A binder for Enterocin A Immunity has to cover a largely helical surface where greasy side chains lie among small polar residues and charged ones. The problem is to bury the nonpolar parts without stranding polar groups that would otherwise be satisfied by water.

Target sequence: MEAEVKEAIVLLKNLEYQLKHEPYGDLNKFTDFTELYQVIDETIFDLQNKKYEGITLSVRVGKTMSYINDALAFRGLRLSKKQSEAWNLFVHPTDKNYKRTR

Starting nanobody: QVKLEESGGGLVQAGRSLRLSCAASEHESQHNWIGWFRQAPGKERESVAVIYLQDAVVSYADSVKGRFTISRDNAKKTLYLQMNSLKPEDTAVYYCAAEAVEHEGEISWGQGTQVTVSS

Modelled complex:
Amino acid sequence: MEAEVKEAIVLLKNLEYQLKHEPYGDLNKFTDFTELYQVIDETIFDLQNKKYEGITLSVRVGKTMSYINDALAFRGLRLSKKQSEAWNLFVHPTDKNYKRTR
Amino acid sequence: QVKLEESGGGLVQAGRSLRLSCAASEHESQHNWIGWFRQAPGKERESVAVIYLQDAVVSYADSVKGRFTISRDNAKKTLYLQMNSLKPEDTAVYYCAAEAVEHEGEISWGQGTQVTVSS
């Protein structure tokens, strides 16, 4: 298993943990949490059981990002600070040094 | 395995538009996804826009959101990329690519079409 795939799994598991264990703010209107967790679980399952690298990894992860971005943009999902931090790490996994160069 | 052929590239002024087309050959199998990728000189190939065909999800690179639109004409088996408000940074070879369900992990690539955006 490629190191980038292992990292994606770790970041997704942390994201899912924060989504399940942190309270959402009063402005959160999203209610489809079973679907959200299923999307993340299916992503982790695929990454663990199929071969991904480079472009195929980016495409697979991109699908999950699009689901969550849609929930944020159009379905009333509002993340806490901890949830947002986990989300940002997942979106920019190859840029773990991102903040160090800005 | 599908054969892909891109067209519509060229030299264009910044701020203008281009539309890329990707024709699929006669042999269509079910695909997990089909999309547009690009490679600028000295850079790695990157995802631009992807359609995930099983659930019709669409993904865009942040750098092209709001300017580029991916679309598909199923009757013509053609994938399009409408590129508006082009910038010099969009200069690259553009490829269409797909992954067949039966050949997970294997990408079919077109030969690429050059897009050059002048200031």

Residues are numbered sequentially along each chain, not by an antibody scheme. All structures here are computed, and each effect comes from comparing predicted interfaces, not from measurement.

## Mutant 1

Binder Trp33 in CDR1 rests on target Val59. Binder Tyr52 in CDR2 lies against target Val59 and Lys63 and hydrogen-bonds to their backbone. What do W33Y and Y52N do together?

Result: The pair is predicted to be very harmful, and the starting design remains the current lead. No reliable pose emerges, so new contacts cannot be read, and neither mutation can be blamed separately.

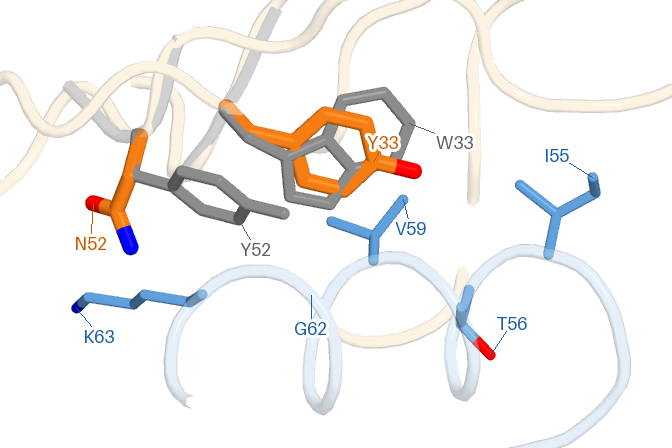
W33Y and Y52N are overlaid on the earlier pose near target Val59 and Lys63, with old side chains gray, new ones orange and target residues blue. Throughout, dashed lines are the polar contacts of just the one model drawn; the text goes by what most predictions agree on, which may be fewer bonds.

## Mutant 2

Binder Asp55 in CDR2 forms a salt bridge with target Lys63, while Gly105 in CDR3 only grazes target Thr56. How does D55N with G105L fare?

Result: Computed binding goes up, and this mutant becomes the current lead. Asn55 gives up the salt bridge, but Leu105 packs against target Lys51 and Tyr52. The pose shifts: binder Gln54 hydrogen-bonds to target Lys63, binder Tyr52 and Val57 reach target Gly62 and Ser66 respectively, and binder Val58 loses a backbone hydrogen bond. Leucine plausibly fills space that glycine left empty, though the two mutations share the credit.

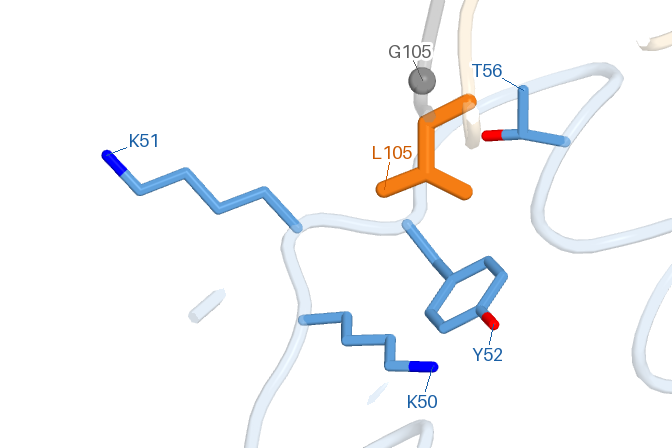
G105L is shown with target Lys50, Lys51, Tyr52 and Thr56.

## Mutant 3

Binder Val57 in CDR2 sits against target Ser66. What follows from V57T, which swaps a methyl for a hydroxyl?

Result: The mutation is predicted to be helpful and is carried forward. Thr57 hydrogen-bonds to target Ser66 and packs on both it and Asp70, although binder Leu105 slips off target Lys51. Fuller engagement of this polar stretch of helix probably explains the gain.

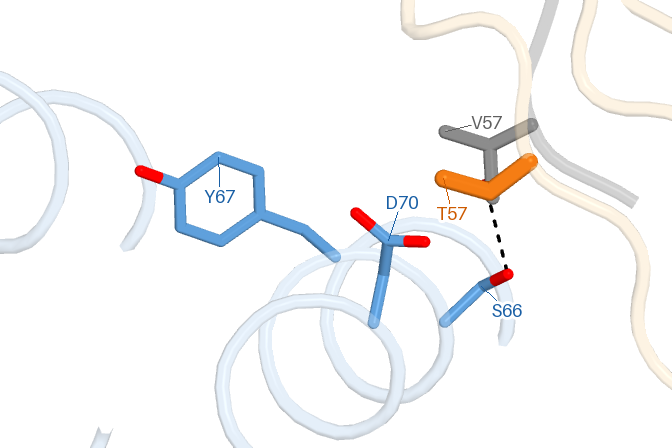
V57T is shown with target Ser66, Tyr67 and Asp70.

## Mutant 4

Binder Tyr52 now spans target Val59, Gly62, Lys63 and Ser66, and binder Ser59 in CDR2 just brushes target Ser66. What is the effect of Y52Q with S59Y?

Result: This mutant is predicted to bind worse than the current lead. Gln52 touches only target Lys63, and Tyr59 settles on target Gly62. The pose shifts, and binder Gln54 and Thr57 lose their hydrogen bonds. The new ring and a few contacts gained elsewhere apparently cannot make up for these losses.

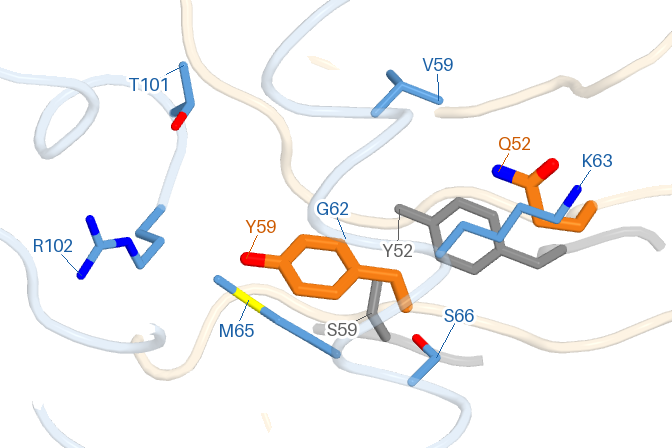
Y52Q and S59Y are shown with target Val59, Gly62, Lys63, Met65 and Ser66.

## Mutant 5

Binder Tyr52 hydrogen-bonds to the backbone of target Val59, and binder Thr57 engages target Ser66 and Asp70. How do Y52N and T57I compare?

Result: Computed binding goes down sharply, so the current lead stays. In a shifted pose, Asn52 lands on target Ile55, Ile57 finds no stable partner, and binder framework residue Phe37 leaves target Ile55 and Val59. Asparagine may be too short to bridge the helical turns that tyrosine covers.

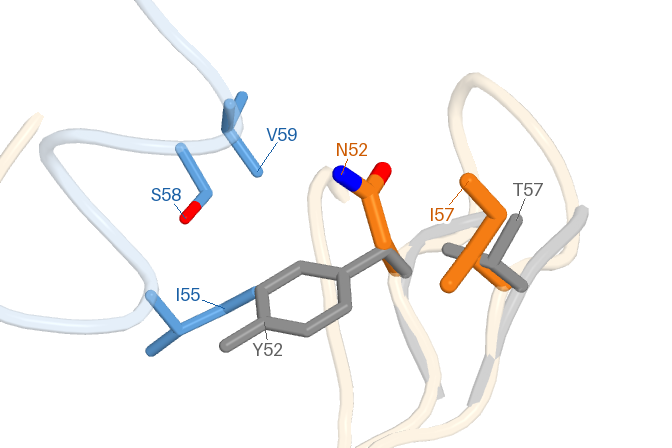
Y52N and T57I are shown in overlaid models with target Ile55, Ser58 and Val59.

## Mutant 6

Binder Val58 in CDR2 made a backbone hydrogen bond to target Ser66 in the starting design. Binder Glu104 in CDR3 packs against target Lys50 and forms a salt bridge with it. What happens with V58N and E104K?

Result: The combination is predicted to be very harmful and is dropped. It yields no trustworthy pose. Placing lysine opposite lysine could turn attraction into repulsion, but V58N may also contribute.

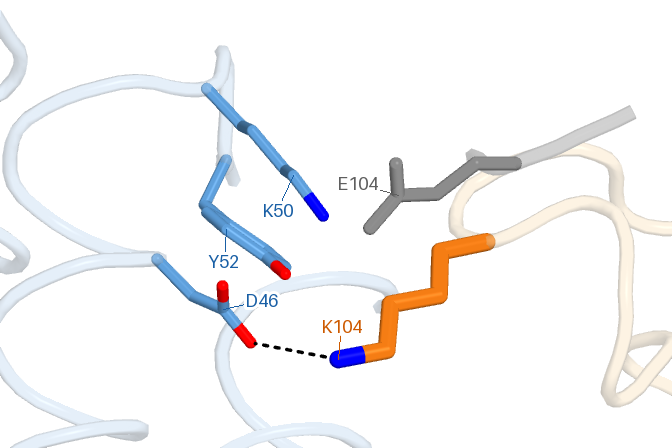
E104K is shown with target Asp46, Lys50 and Tyr52.

## Mutant 7

In the current lead, binder Asn55 hydrogen-bonds to the backbone of target Lys63. What does N55T change?

Result: The mutation is predicted to be harmless, but brings no gain and is not kept. Thr55 only skims target Lys63 and Ser66, which suggests that the asparagine's hydrogen bond adds little.

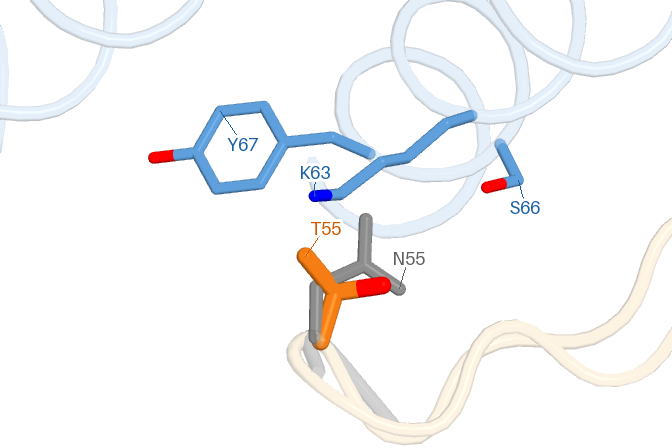
N55T is shown with target Lys63, Ser66 and Tyr67.

## Mutant 8

Binder Tyr52 covers the target helix from Val59 to Ser66, and binder Glu104 pairs with target Lys50. Where do Y52L and E104T leave the design?

Result: It is predicted to bind far worse, with no dependable pose, and the current lead stands. Leucine lacks the ring and hydroxyl, and threonine lacks the charge. Either loss, or both, could be responsible.

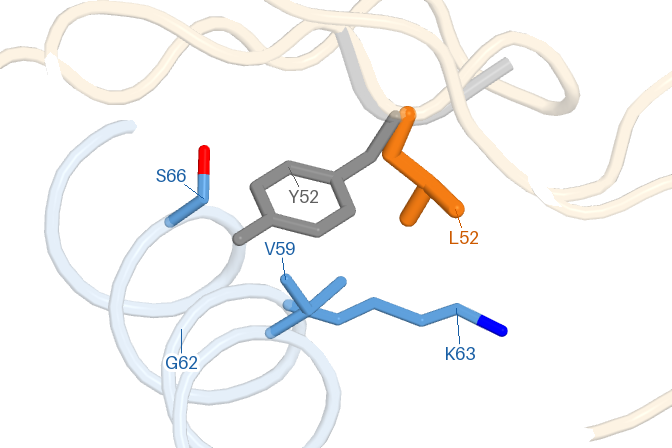
Y52L is overlaid on the earlier pose with target Val59, Gly62, Lys63 and Ser66.

## Mutant 9

Binder Trp33 rests on target Val59. What does W33Y do on its own?

Result: Computed binding is essentially unchanged, and the current lead keeps tryptophan. Tyr33 makes the same contact, and binder Leu105 adds one with target Thr56. Either aromatic seems able to cover the valine, which points to Y52N as the likelier problem in mutant 1.

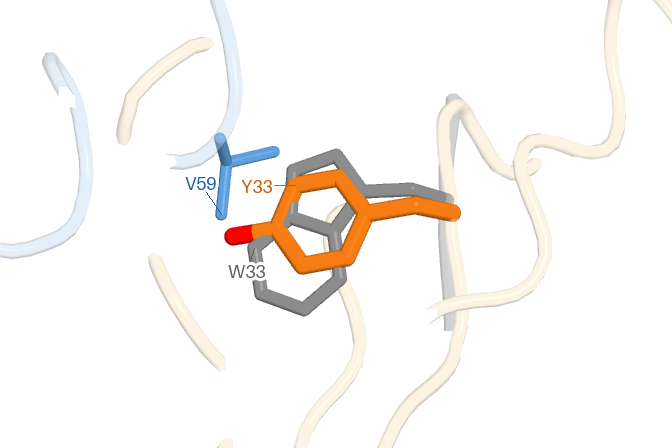
W33Y is shown with target Val59.

## Mutant 10

Binder Tyr52 both packs on the target helix and hydrogen-bonds to its backbone, while Ile107 in CDR3 touches target Ile55 and Thr56. What comes of Y52F with I107L?

Result: The pair is predicted to be harmful and is set aside. Phe52 still covers target Val59, Gly62 and Lys63, but loses the hydrogen bond and the Ser66 contact. Leu107 keeps only target Thr56, and binder Gln54 and Thr57 lose their hydrogen bonds. The missing hydroxyl and the altered branching may both count.

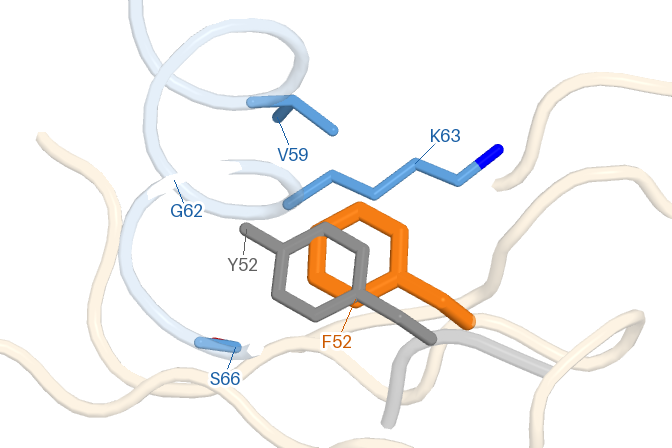
Y52F is shown with target Val59, Gly62, Lys63 and Ser66.

## Mutant 11

Binder Thr57 hydrogen-bonds to target Ser66 and touches Asp70, while binder Ser59 makes only glancing contact with target Ser66. What about T57L with S59N?

Result: This mutant is predicted to bind better and takes over as the current lead. Leu57 packs on target Ser66 and Asp70 without the hydrogen bond, Asn59 reaches target Gly62, and binder Leu105 regains target Lys51. Covering this surface may matter more than hydrogen bonding to it, though neither mutation is tested alone.

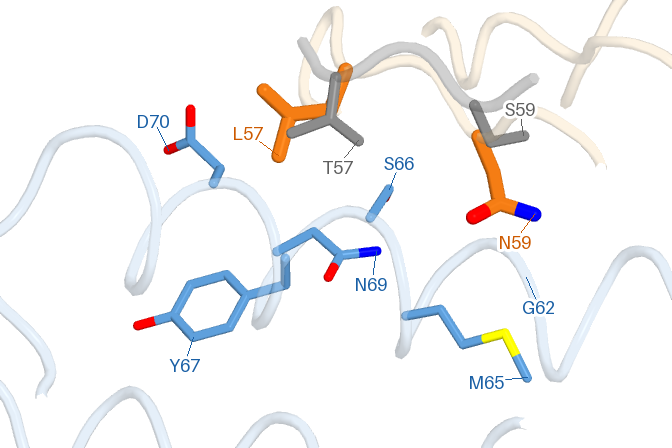
T57L and S59N are shown with target Gly62, Met65, Ser66, Tyr67, Asn69 and Asp70.

## Mutant 12

In the current lead, binder Tyr52 hydrogen-bonds to the backbone of target Val59 and Lys63 and packs on both, as well as on Gly62 and Ser66. How does Y52M fare?

Result: Computed binding goes down steeply, no convincing pose is found, and tyrosine stays. As a lone mutation, this ties the loss to position 52. Methionine is long and nonpolar, but probably cannot stand in for a flat ring with a hydrogen-bonding tip.

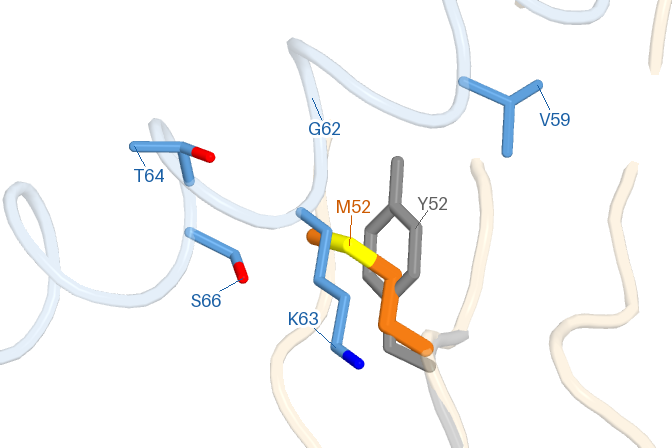
Y52M is overlaid on the earlier pose with target Val59, Gly62, Lys63, Thr64 and Ser66.

## Mutant 13

With binder Tyr52 making those same contacts along the target helix, what does Y52Q do alone?

Result: It is predicted to be very harmful and is not adopted. Gln52 ends up on target Ile55, Ser58 and Val59, and binder Gln54 loses its hydrogen bond to target Lys63. A flexible polar side chain seems unable to hold the loop in place. The drop is larger than in mutant 4, which had a different parent and also carried S59Y.

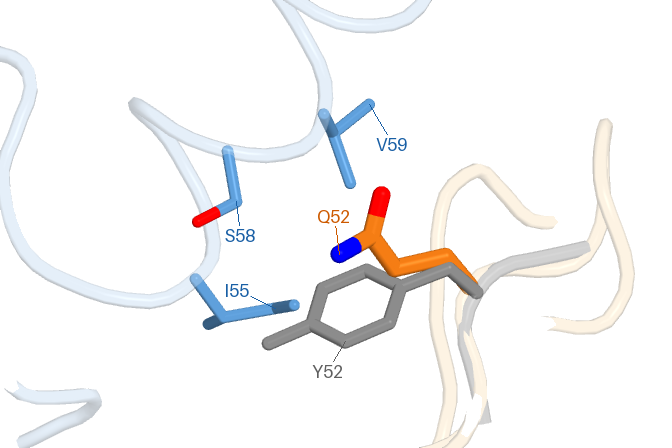
Y52Q is shown in overlaid models with target Ile55, Ser58 and Val59.

## Mutant 14

Binder Tyr52 lies alongside target Lys63 and its neighbors, and binder Leu105 touches target Lys51, Tyr52 and Thr56. What do Y52E and L105V bring?

Result: The mutant is predicted to bind far worse, leaving the current lead in place. The pose shifts, and Glu52 touches only target Lys63, without a salt bridge. Val105 still packs on target Lys50, Tyr52 and Thr56, so the lost ring is the stronger suspect.

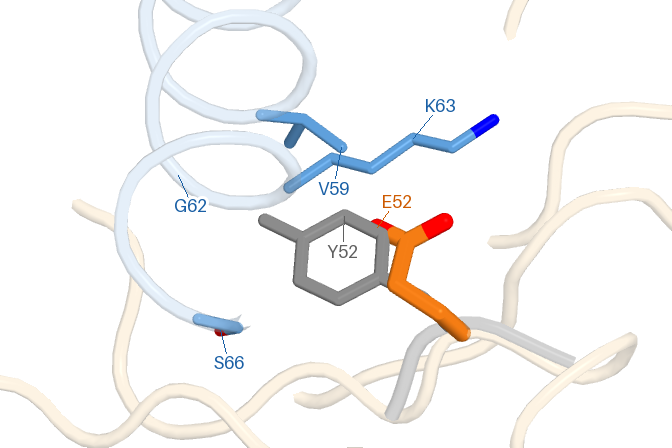
Y52E is shown with target Val59, Gly62, Lys63 and Ser66.

## Mutant 15

Binder Tyr52 sits over target Val59 through Ser66, and binder Val58 has only marginal contact with target Ser66. What is the outcome of Y52N with V58T?

Result: Computed binding goes down by a wide margin, and neither mutation is kept. The nanobody docks differently, with Asn52 on target Ile55 and Thr58 making no lasting contact. The echo of mutant 5 implicates Y52N.

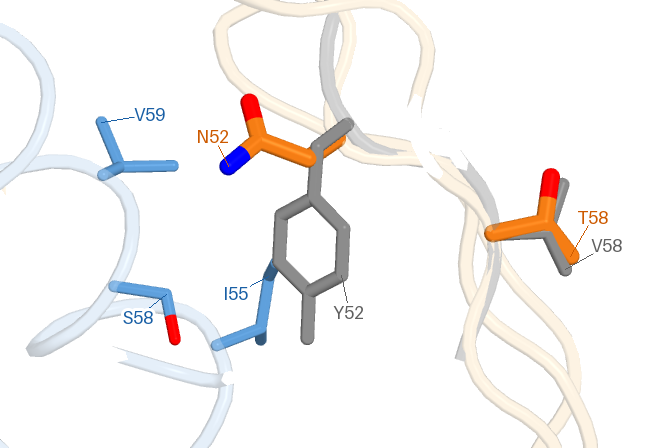
Y52N and V58T are shown in overlaid models with target Ile55, Ser58 and Val59.

## Mutant 16

Binder Tyr52 and Leu57 together cover the target helix from Val59 to Asp70. How does it respond to Y52V and L57G?

Result: The pair is predicted to be very harmful, gives no credible pose and is discarded. Shrinking both side chains presumably removes much of the CDR2 packing surface, though their shares cannot be separated.

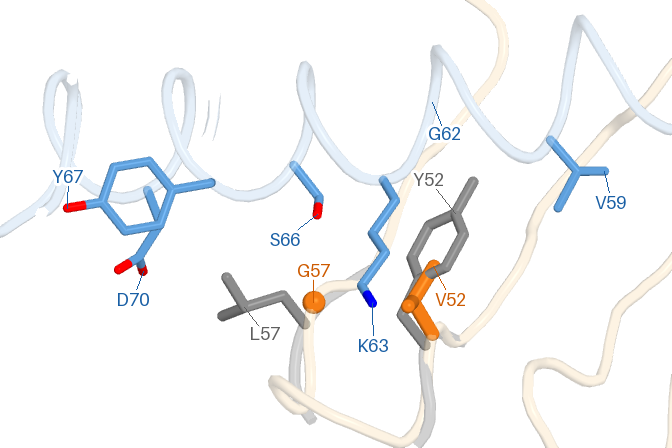
Y52V and L57G are overlaid on the earlier pose with target Val59, Gly62, Lys63, Ser66, Tyr67 and Asp70.

## Mutant 17

Binder Leu105 nestles among target Lys51, Tyr52 and Thr56. What does L105S do?

Result: This mutant is predicted to bind worse, so leucine remains. Ser105 makes no consistent contact, and binder Ile107 also comes away from target Ile55 and Thr56. Nonpolar bulk here appears to steady CDR3, which supports a role for G105L in mutant 2.

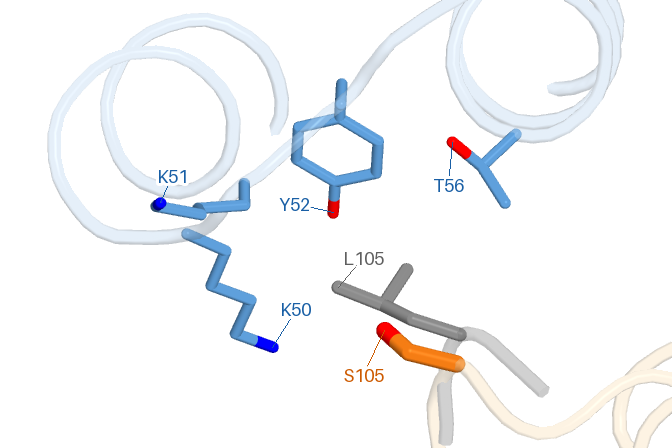
L105S is shown with target Lys50, Lys51, Tyr52 and Thr56.

## Mutant 18

Binder Val58 scarcely reaches target Ser66. What difference does V58I make?

Result: The mutation is predicted to be harmless and is not carried forward. Ile58 is just as peripheral, although binder Leu57 picks up target Tyr67. The extra carbon probably has little to pack against.

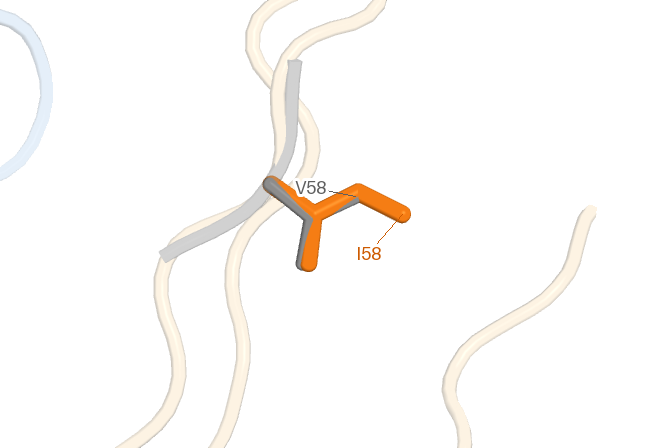
V58I is shown with no target residue near enough to be drawn.

## What the target wants

The best design overall is mutant 11, which differs from the start by D55N, V57L, S59N and G105L. It is predicted to bind far better than the starting nanobody, with a confidently modelled interface.

Final sequence: QVKLEESGGGLVQAGRSLRLSCAASEHESQHNWIGWFRQAPGKERESVAVIYLQNALVNYADSVKGRFTISRDNAKKTLYLQMNSLKPEDTAVYYCAAEAVEHELEISWGQGTQVTVSS

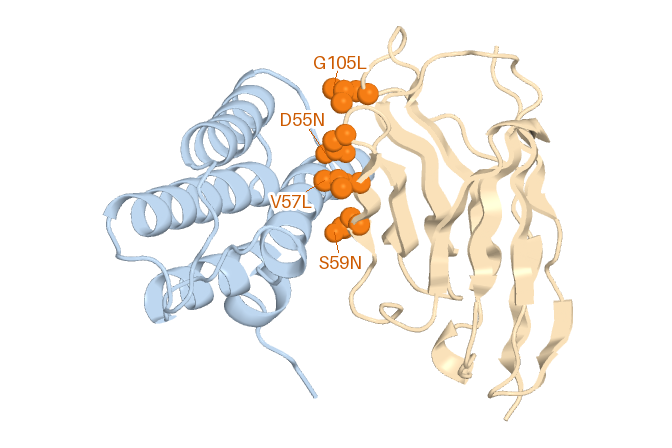
The whole final complex is shown with the target pale blue, the binder pale orange and side chains that differ from the start as orange spheres.

Above all, the predictions favor tyrosine at binder position 52, where it lies across target Val59, Gly62, Lys63 and Ser66 and hydrogen-bonds to the backbone. Every mutant that replaces it is predicted to bind worse. Nearby, they favor binder Leu57 with Asn59, covering target Ser66, Asp70 and Gly62, while binder Gln54 hydrogen-bonds to target Lys63.

In CDR3, they favor nonpolar bulk at position 105, with leucine against target Lys51, Tyr52 and Thr56. Binder Glu104 and Ile107 seem worth keeping for target Lys50 and Ile55 respectively, though neither is changed alone. Target Ile55 and Val59 are also covered by binder aromatics: Trp33, for which tyrosine serves equally, and the untested framework residues Phe37 and Trp109.

Binder positions 55 and 58 tolerate the conservative swaps tried singly. The predictions argue against losing the tyrosine at 52, placing a small polar residue at 105 and, less certainly, removing or reversing the negative charge that faces target Lys50.